# Mutating a minibinder against a Micrococcaceae polyketide cyclase

The target was a polyketide cyclase from Micrococcaceae.

Target sequence: MRRLQLEMRTELQAPASKVFDFVADHTNAPRWQNGIDDIRRITPGPLRVGTEHELTRRFAGMKVVARNRFIAYEPGRFVAFEIPSGKMTGVASYLVEPTGSDTCRLTSKVDFQVGGLARFAVPLLTVIFKRDDEKALAALKVLMDQP

Starting binder sequence: NEFIEEADEILEIFDEEDLEEALSILLFFMFGKASSIEIEYEGEEINAESLKKRIREVFSFFVEGNQ

The predicted pose of the binder on its target:
């Protein structure tokens, strides 16, 4: 097993509650994350522990159905979602902290264990996923920093 | 692109099982760090060559950005 960890931060010119509500609602992902087009919430009611989102996409001759489930939810501040899939285990999270009345900091974190021969690709995977997260955070900043 | 070349070199040592695992990791990140993924392969027979082709396409998506 080899650990893959990403932690990215960005400062936003928007209230923490606005930023958090936007990123925690994964139906917003197409507006700021590359390659996500068709995503919906499949659990009824407000966002909470156990909330699930489902994405379906065709790409490269594959139909992919993906889901995630919230394992922690602190309104206005923190959401974590579990990543148990086959031989991978880990957690992803968003933490949003006020830095002023109309400003905040978002921390995006991923922490996985990777097994098999794929563990040898972890350094390469870390670089490309960091670049992808940087692009997503930059897009988020453009959306949130609007007056 | 140097990342694509590096990926191709790594993939040459993988068998089919390892190629399937690598593809799953890439798709996992592509789809918002999903907690579960189901894949339905369409078209070509599933073997090492068709898996490498799919991996290159997903990897290029990350490296080349939104095209």
């Amino acid at each position: 097993m080899r650990r893959l960890q990403l932690e990215m931060r960005t400062e936003l010119q928007a209230p923490a509650s606005k930023v958090f509500d936007f990123v925690a609602d994964h139906t917003n992902a197409p507006r700021w994350q590359n390659g996500i087009d068709d995503i919906r919430r499949i659990t009824p009611g407000p966002l909470r522990v156990g909330t699930e989102h489902e994405l379906t996409r065709r790409f490269a001759g594959m139909k992919v159905v993906a889901r995630n489930r919230f394992i922690a939810y602190e309104p206005g501040r923190f959401v974590a979602f579990e990543i148990p899939s086959g031989k991978m285990t880990g957690v992803a999270s968003y933490l949003v902290e006020p830095t002023g009345s109309d400003t905040c900091r978002l921390t995006s974190k991923v922490d996985f264990q990777v097994g098999g021969l794929a563990r040898f690709a972890v350094p390469l995977l870390t670089v490309i996923f960091k670049r992808d997260d940087e692009k997503a955070l930059a897009a988020l900043k453009v959306l949130m920093d609007q007056p | 692109n140097e990342f694509i070349e590096e990926a191709d070199e790594i993939l040459e040592i993988f068998d089919e099982e390892d190629l399937e695992e690598a593809l799953s990791i890439l798709l996992f990140f592509m789809f918002g760090k999903a907690s579960s993924i189901e894949i339905e392969y369409e078209g070509e027979e599933i073997n090492a060559e068709s898996l490498k082709k799919r991996i290159r396409e997903v990897f290029s998506f990350f490296v080349e950005g939104n095209q």

All structures were computer models, and the effects on binding were predicted from them, not measured.

## Candidate 1: F to T at position 28

Mutating F to T at position 28, in the binder's second helix, increased predicted affinity. The phenylalanine had lain against target I83, M88 and F112, whereas threonine kept only M88. Meanwhile binder F29 reached target M88, and binder I37 met target V64 and A66, so removing the ring may have let other side chains settle. This became the running best.

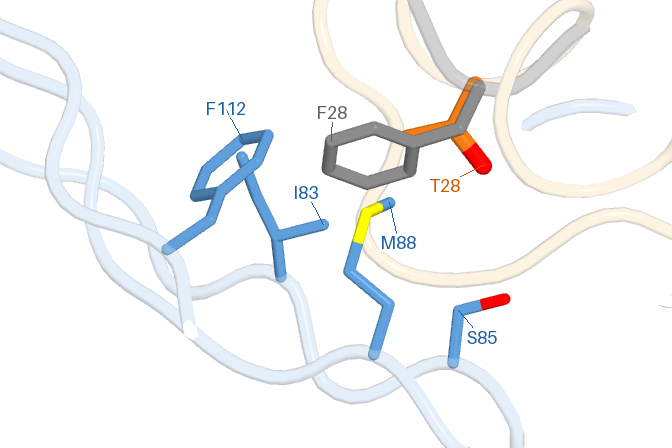
F to T at position 28, with the old side chain gray, the new one orange, and target I83, S85, M88 and F112 blue. Each close-up shows one of several predicted models, with close polar atoms joined by dashes; the text goes by what most predictions agree on, which may be fewer bonds.

## Candidate 2: R to Y at position 54

With R to Y at position 54, in the third helix, predicted binding was weaker. Arginine had hydrogen-bonded to the backbone of target A60 and G61 while resting on M62. Tyrosine touched G61 and M62 without those bonds, probably a poor substitute for a flexible donor facing backbone carbonyls. Arginine stayed.

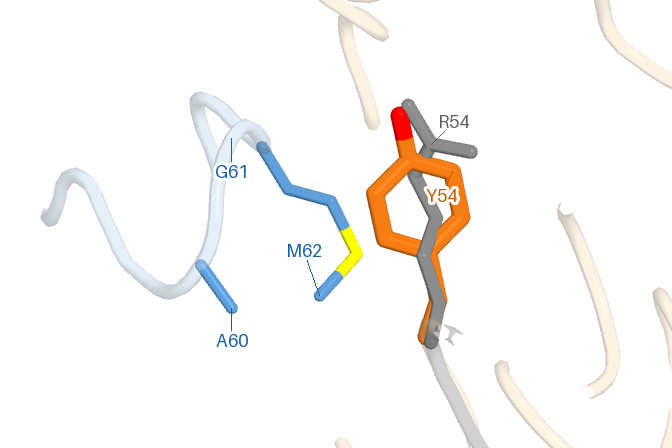
R to Y at position 54, beside target A60, G61 and M62.

## Candidate 3: E to I at position 6, S to T at position 35

Combining E to I at position 6 with S to T at position 35 made the modelled interface deteriorate. On the binder's strand, threonine kept the pairing with target R67 and added hydrogen bonds to the nearby target backbone. In the first helix, however, isoleucine only grazed target L124, where glutamate had packed, and binder I10 and F14 lost target A121 and A118, respectively. Those losses may have outweighed the gains, though neither mutation was tested alone. Both were dropped.

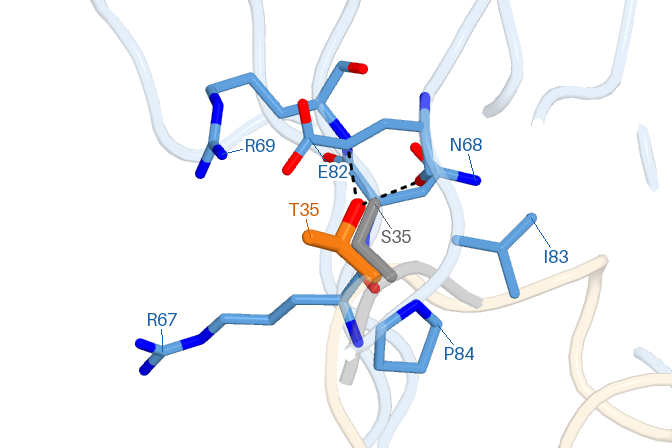
S to T at position 35, with target R67, N68, R69 and E82.

## Candidate 4: F to Y at position 29

The mutation F to Y at position 29, in the second helix, was predicted to stabilize the complex. The ring lost target M88 but stayed among V110, F112 and F129, and the new hydroxyl hydrogen-bonded to target D133. Tyrosine seemed to suit a hydrophobic pocket with a carboxylate at its edge, and it was carried forward.

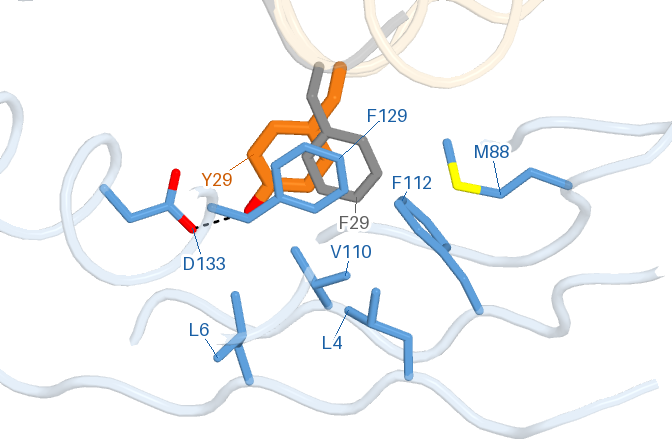
F to Y at position 29, among target M88, V110, F112, F129 and D133.

## Candidate 5: D to P at position 18, S to N at position 35

When D to P at position 18 accompanied S to N at position 35, predicted affinity decreased sharply. Aspartate had touched target L117, and serine had paired with target R67, but the mutant could not be placed reliably, leaving its contacts unknown. Proline might have disturbed the second helix, or asparagine crowded the strand. The running best was unchanged.

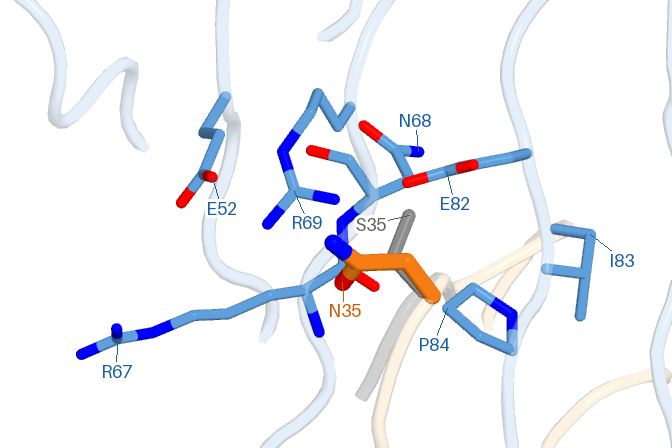
S to N at position 35, near target R67, N68, R69 and E82.

## Candidate 6: L to E at position 27, E to I at position 57

Together, L to E at position 27 and E to I at position 57 gave much weaker predicted binding. Binder L27 had rested on target M62, and binder E57 on target A60. No trustworthy arrangement emerged for the mutant. Burying a charge beside methionine was a plausible cost, but could not be separated from the other mutation. Neither was kept.

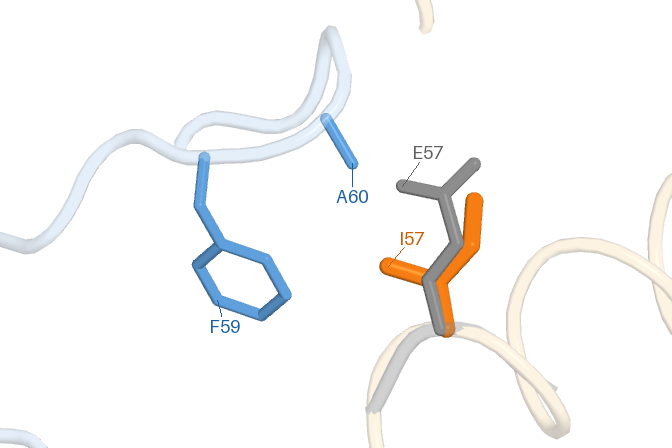
E to I at position 57, beside target F59 and A60.

## Candidate 7: I to Y at position 25

Changing I to Y at position 25, in the second helix, was predicted to destabilize the complex severely. Isoleucine had packed against target K87 and M88. Tyrosine kept M88, reached V114 and A118, and hydrogen-bonded to the target backbone at K87 and G115. These added contacts did not explain the result, although the bulkier ring may have introduced strain. Isoleucine remained.

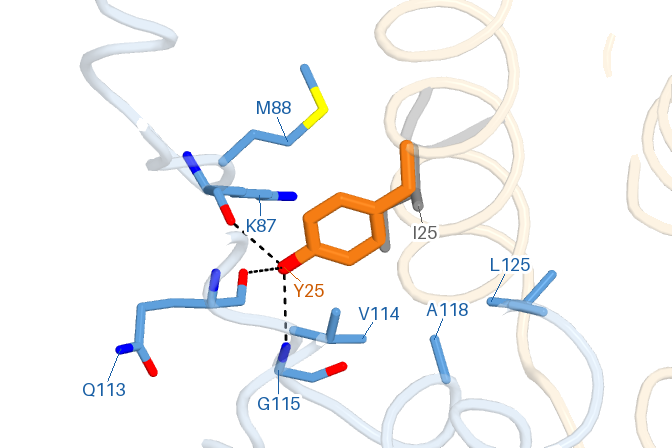
I to Y at position 25, with target K87, M88, V114, G115 and A118.

## Candidate 8: D to N at position 18, L to Y at position 27, F to Y at position 31

With D to N at position 18, L to Y at position 27 and F to Y at position 31, the modelled interface deteriorated greatly. Binder N18 still touched target L117, and binder Y27 added target V64 to M62. In the loop before the strand, binder Y31 exchanged target V64 and A66 for G35 and I36 and hydrogen-bonded to R57, while binder M30 lost target F59. The tyrosines may have disrupted the hydrophobic fit, but no single mutation could be blamed. All were discarded.

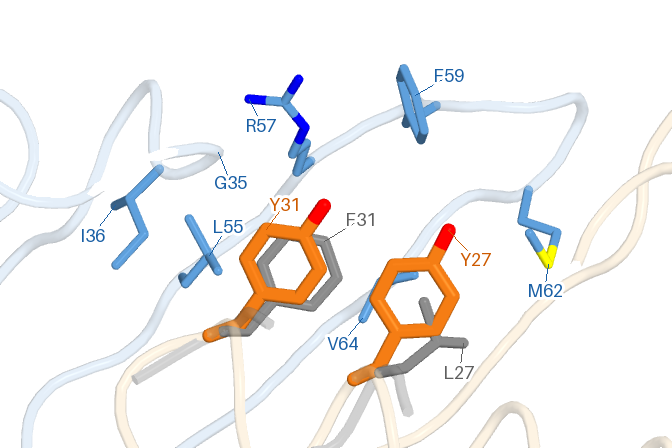
F to Y at position 31 and L to Y at position 27, with target G35, I36, L55, R57, M62 and V64.

## Candidate 9: F to L at position 3, E to K at position 57

Pairing F to L at position 3 with E to K at position 57 made predicted binding stronger. In the first helix, leucine retained target L124 and V127 but gave up R131. In the third, lysine lay against target A60 as glutamate had. Binder K33 also regained target V110, yet the contacts offered no clear explanation. Both mutations entered the running best.

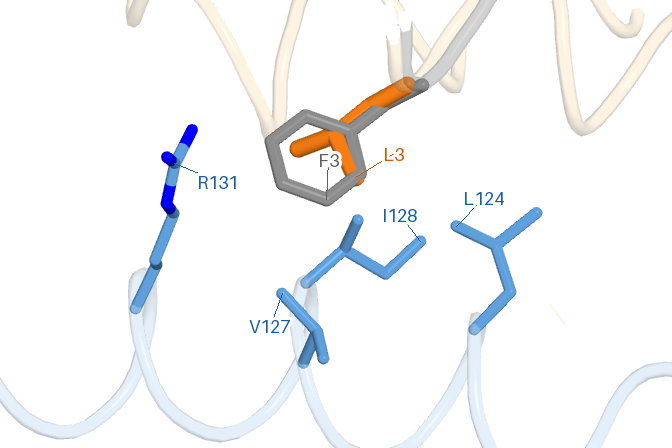
F to L at position 3, facing target L124, V127, I128 and R131.

## Candidate 10: I to V at position 37

After I to V at position 37, on the strand, predicted affinity was essentially unchanged. Isoleucine had contacted target V64, whereas the shorter valine only brushed V64, V65 and A66. Binder G32 also lost its backbone hydrogen bond to target N68. The extra methyl group apparently mattered little, and the running best kept isoleucine.

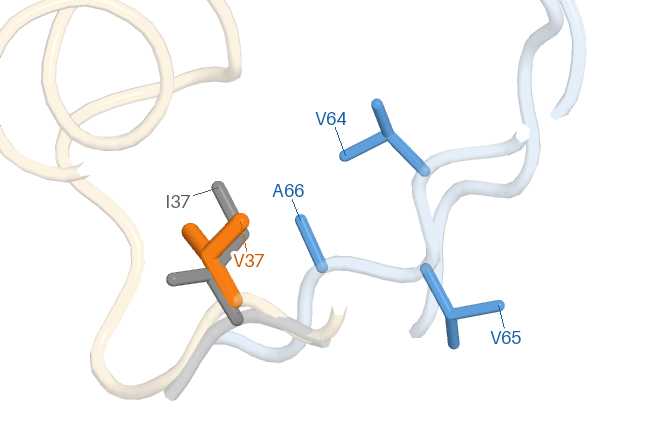
I to V at position 37, alongside target V64, V65 and A66.

## Candidate 11: E to D at position 21

On mutating E to D at position 21, in the second helix, the modelled interface improved. Either acid lay against target K87, and the only new contact was between binder Y29 and target M88. A shorter side chain might cost less to immobilize beside the lysine, though the contacts left the cause uncertain. Aspartate was retained.

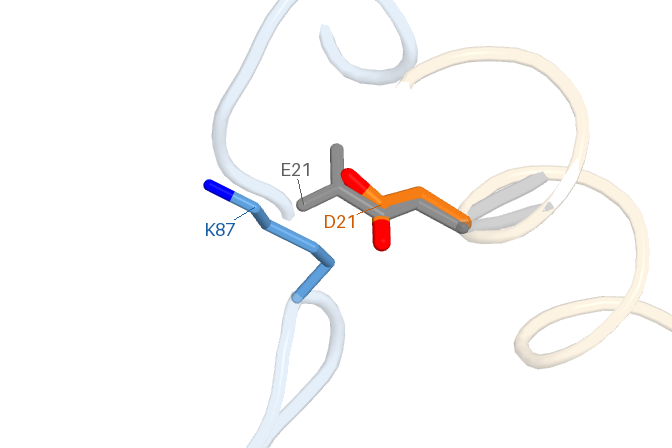
E to D at position 21, next to target K87.

## Candidate 12: L to S at position 26

The mutation L to S at position 26 decreased predicted affinity. From the second helix, leucine had reached target F129, while serine merely skimmed target L125. Binder T28, Y29 and K33 lost contacts too, despite gains elsewhere. A small polar group probably left this greasy patch underfilled, and leucine stayed.

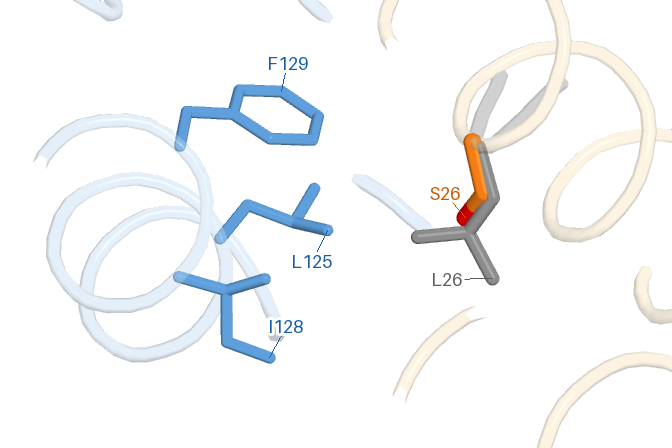
L to S at position 26, with target L125, I128 and F129.

## Candidate 13: A to L at position 7, A to L at position 22, E to D at position 64

The combination of A to L at position 7, A to L at position 22 and E to D at position 64 was predicted to stabilize the complex. The alanines had made little or no contact. Now binder L7 packed against target L124, and binder L22 and L26 against target L125. Position 64 lost its faint touch on target K135. Fuller coverage of the target's hydrophobic helix was a likely reason, although no mutation was isolated. All three went forward.

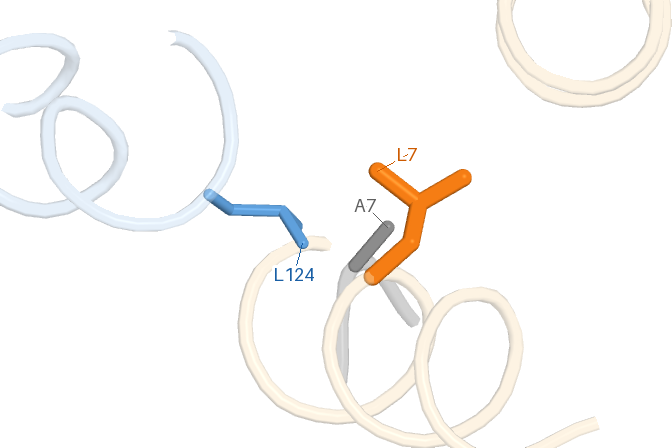
A to L at position 7, beside target L124.

## Candidate 14: K to L at position 57

Changing K to L at position 57 left predicted binding about as strong as before. Leucine touched target A60 just as lysine had, suggesting that this contact did not need a positive charge. The running best kept lysine.

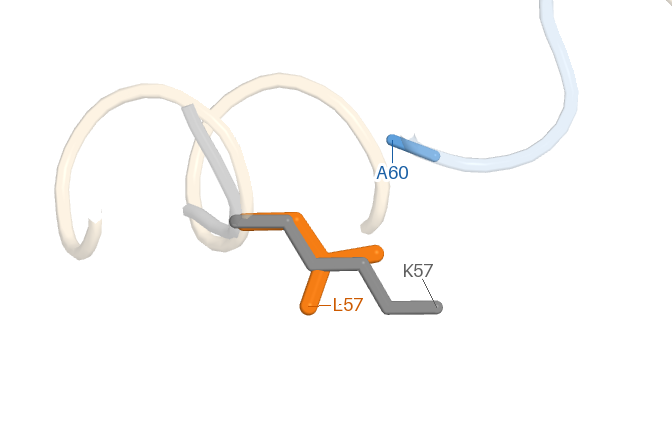
K to L at position 57, next to target A60.

## Candidate 15: Y to F at position 29

Reverting Y to F at position 29 was predicted to destabilize the complex. Phenylalanine kept target F112 and F129 and picked up V110, but could not hydrogen-bond to D133. A new salt bridge between binder D21 and target K87 evidently did not compensate. As in candidate 4, the hydroxyl appeared to matter, and tyrosine remained.

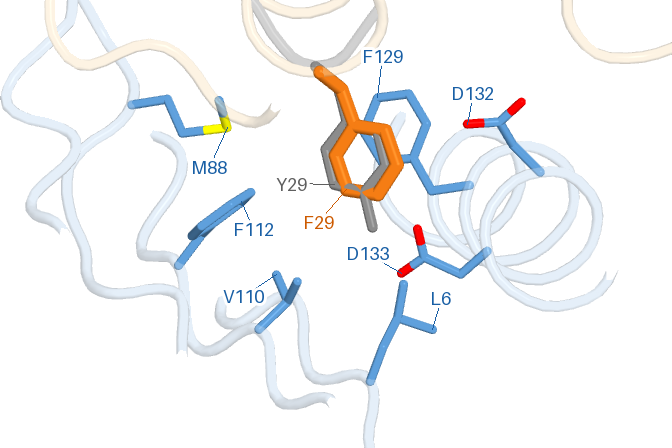
Y to F at position 29, among target V110, F112, F129 and D133.

## Candidate 16: E to D at position 40

With E to D at position 40, the modelled interface was neither appreciably better nor worse. Both residues paired with target K63 through the backbone, which probably made side-chain length unimportant. Nearby, binder E42 traded its backbone bond to target G61 for contact with K63. Glutamate stayed.

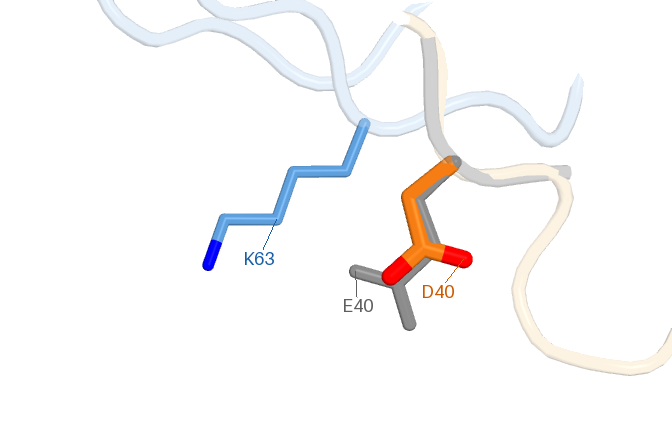
E to D at position 40, beside target K63.

## The final design and what the target wants

Candidate 13 was the best overall, with far stronger predicted binding than the starting design. Its accumulated mutations gave the binder L3, L7, D21, L22, T28, Y29, K57 and D64.

Final binder sequence: NELIEELDEILEIFDEEDLEDLLSILLTYMFGKASSIEIEYEGEEINAESLKKRIRKVFSFFVDGNQ

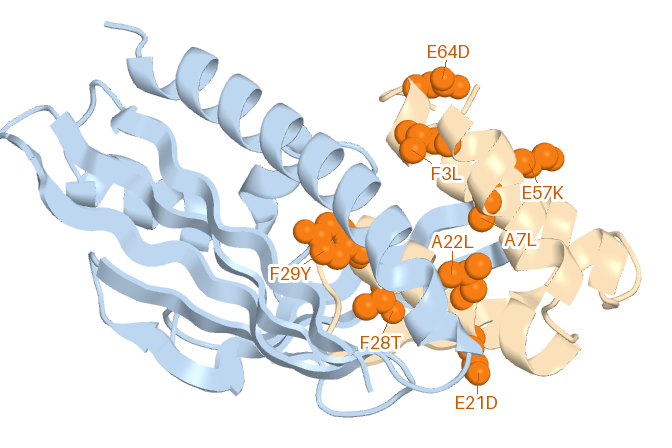
The whole final complex, with the target pale blue, the binder pale orange and side chains that differ from the start as orange spheres.

The predictions favored hydrophobic coverage of target L124, L125, I128 and F129, supplied by binder leucines at 3, 7, 22 and 26 and by the untested binder F59 and F62. In the second helix they preferred tyrosine at 29, bonded to target D133, and compact side chains around target K87 and M88: aspartate at 21, isoleucine at 25 and threonine at 28.

The binder's strand, from S35 to E40, paired with target K63, V65 and R67 through its backbone and tolerated conservative shortening at 37 and 40. Beside it, the models favored arginine at 54 as a donor to the backbone of target A60 and G61.

The predictions argued against tyrosine at 25 or 54 and serine at 26. Less certainly, because the mutations came in combinations, they also disfavored replacing binder L27, F31 or S35. Extra hydrogen bonds alone did not ensure stronger predicted binding, and the clearest benefit came where the side chain already fitted its pocket.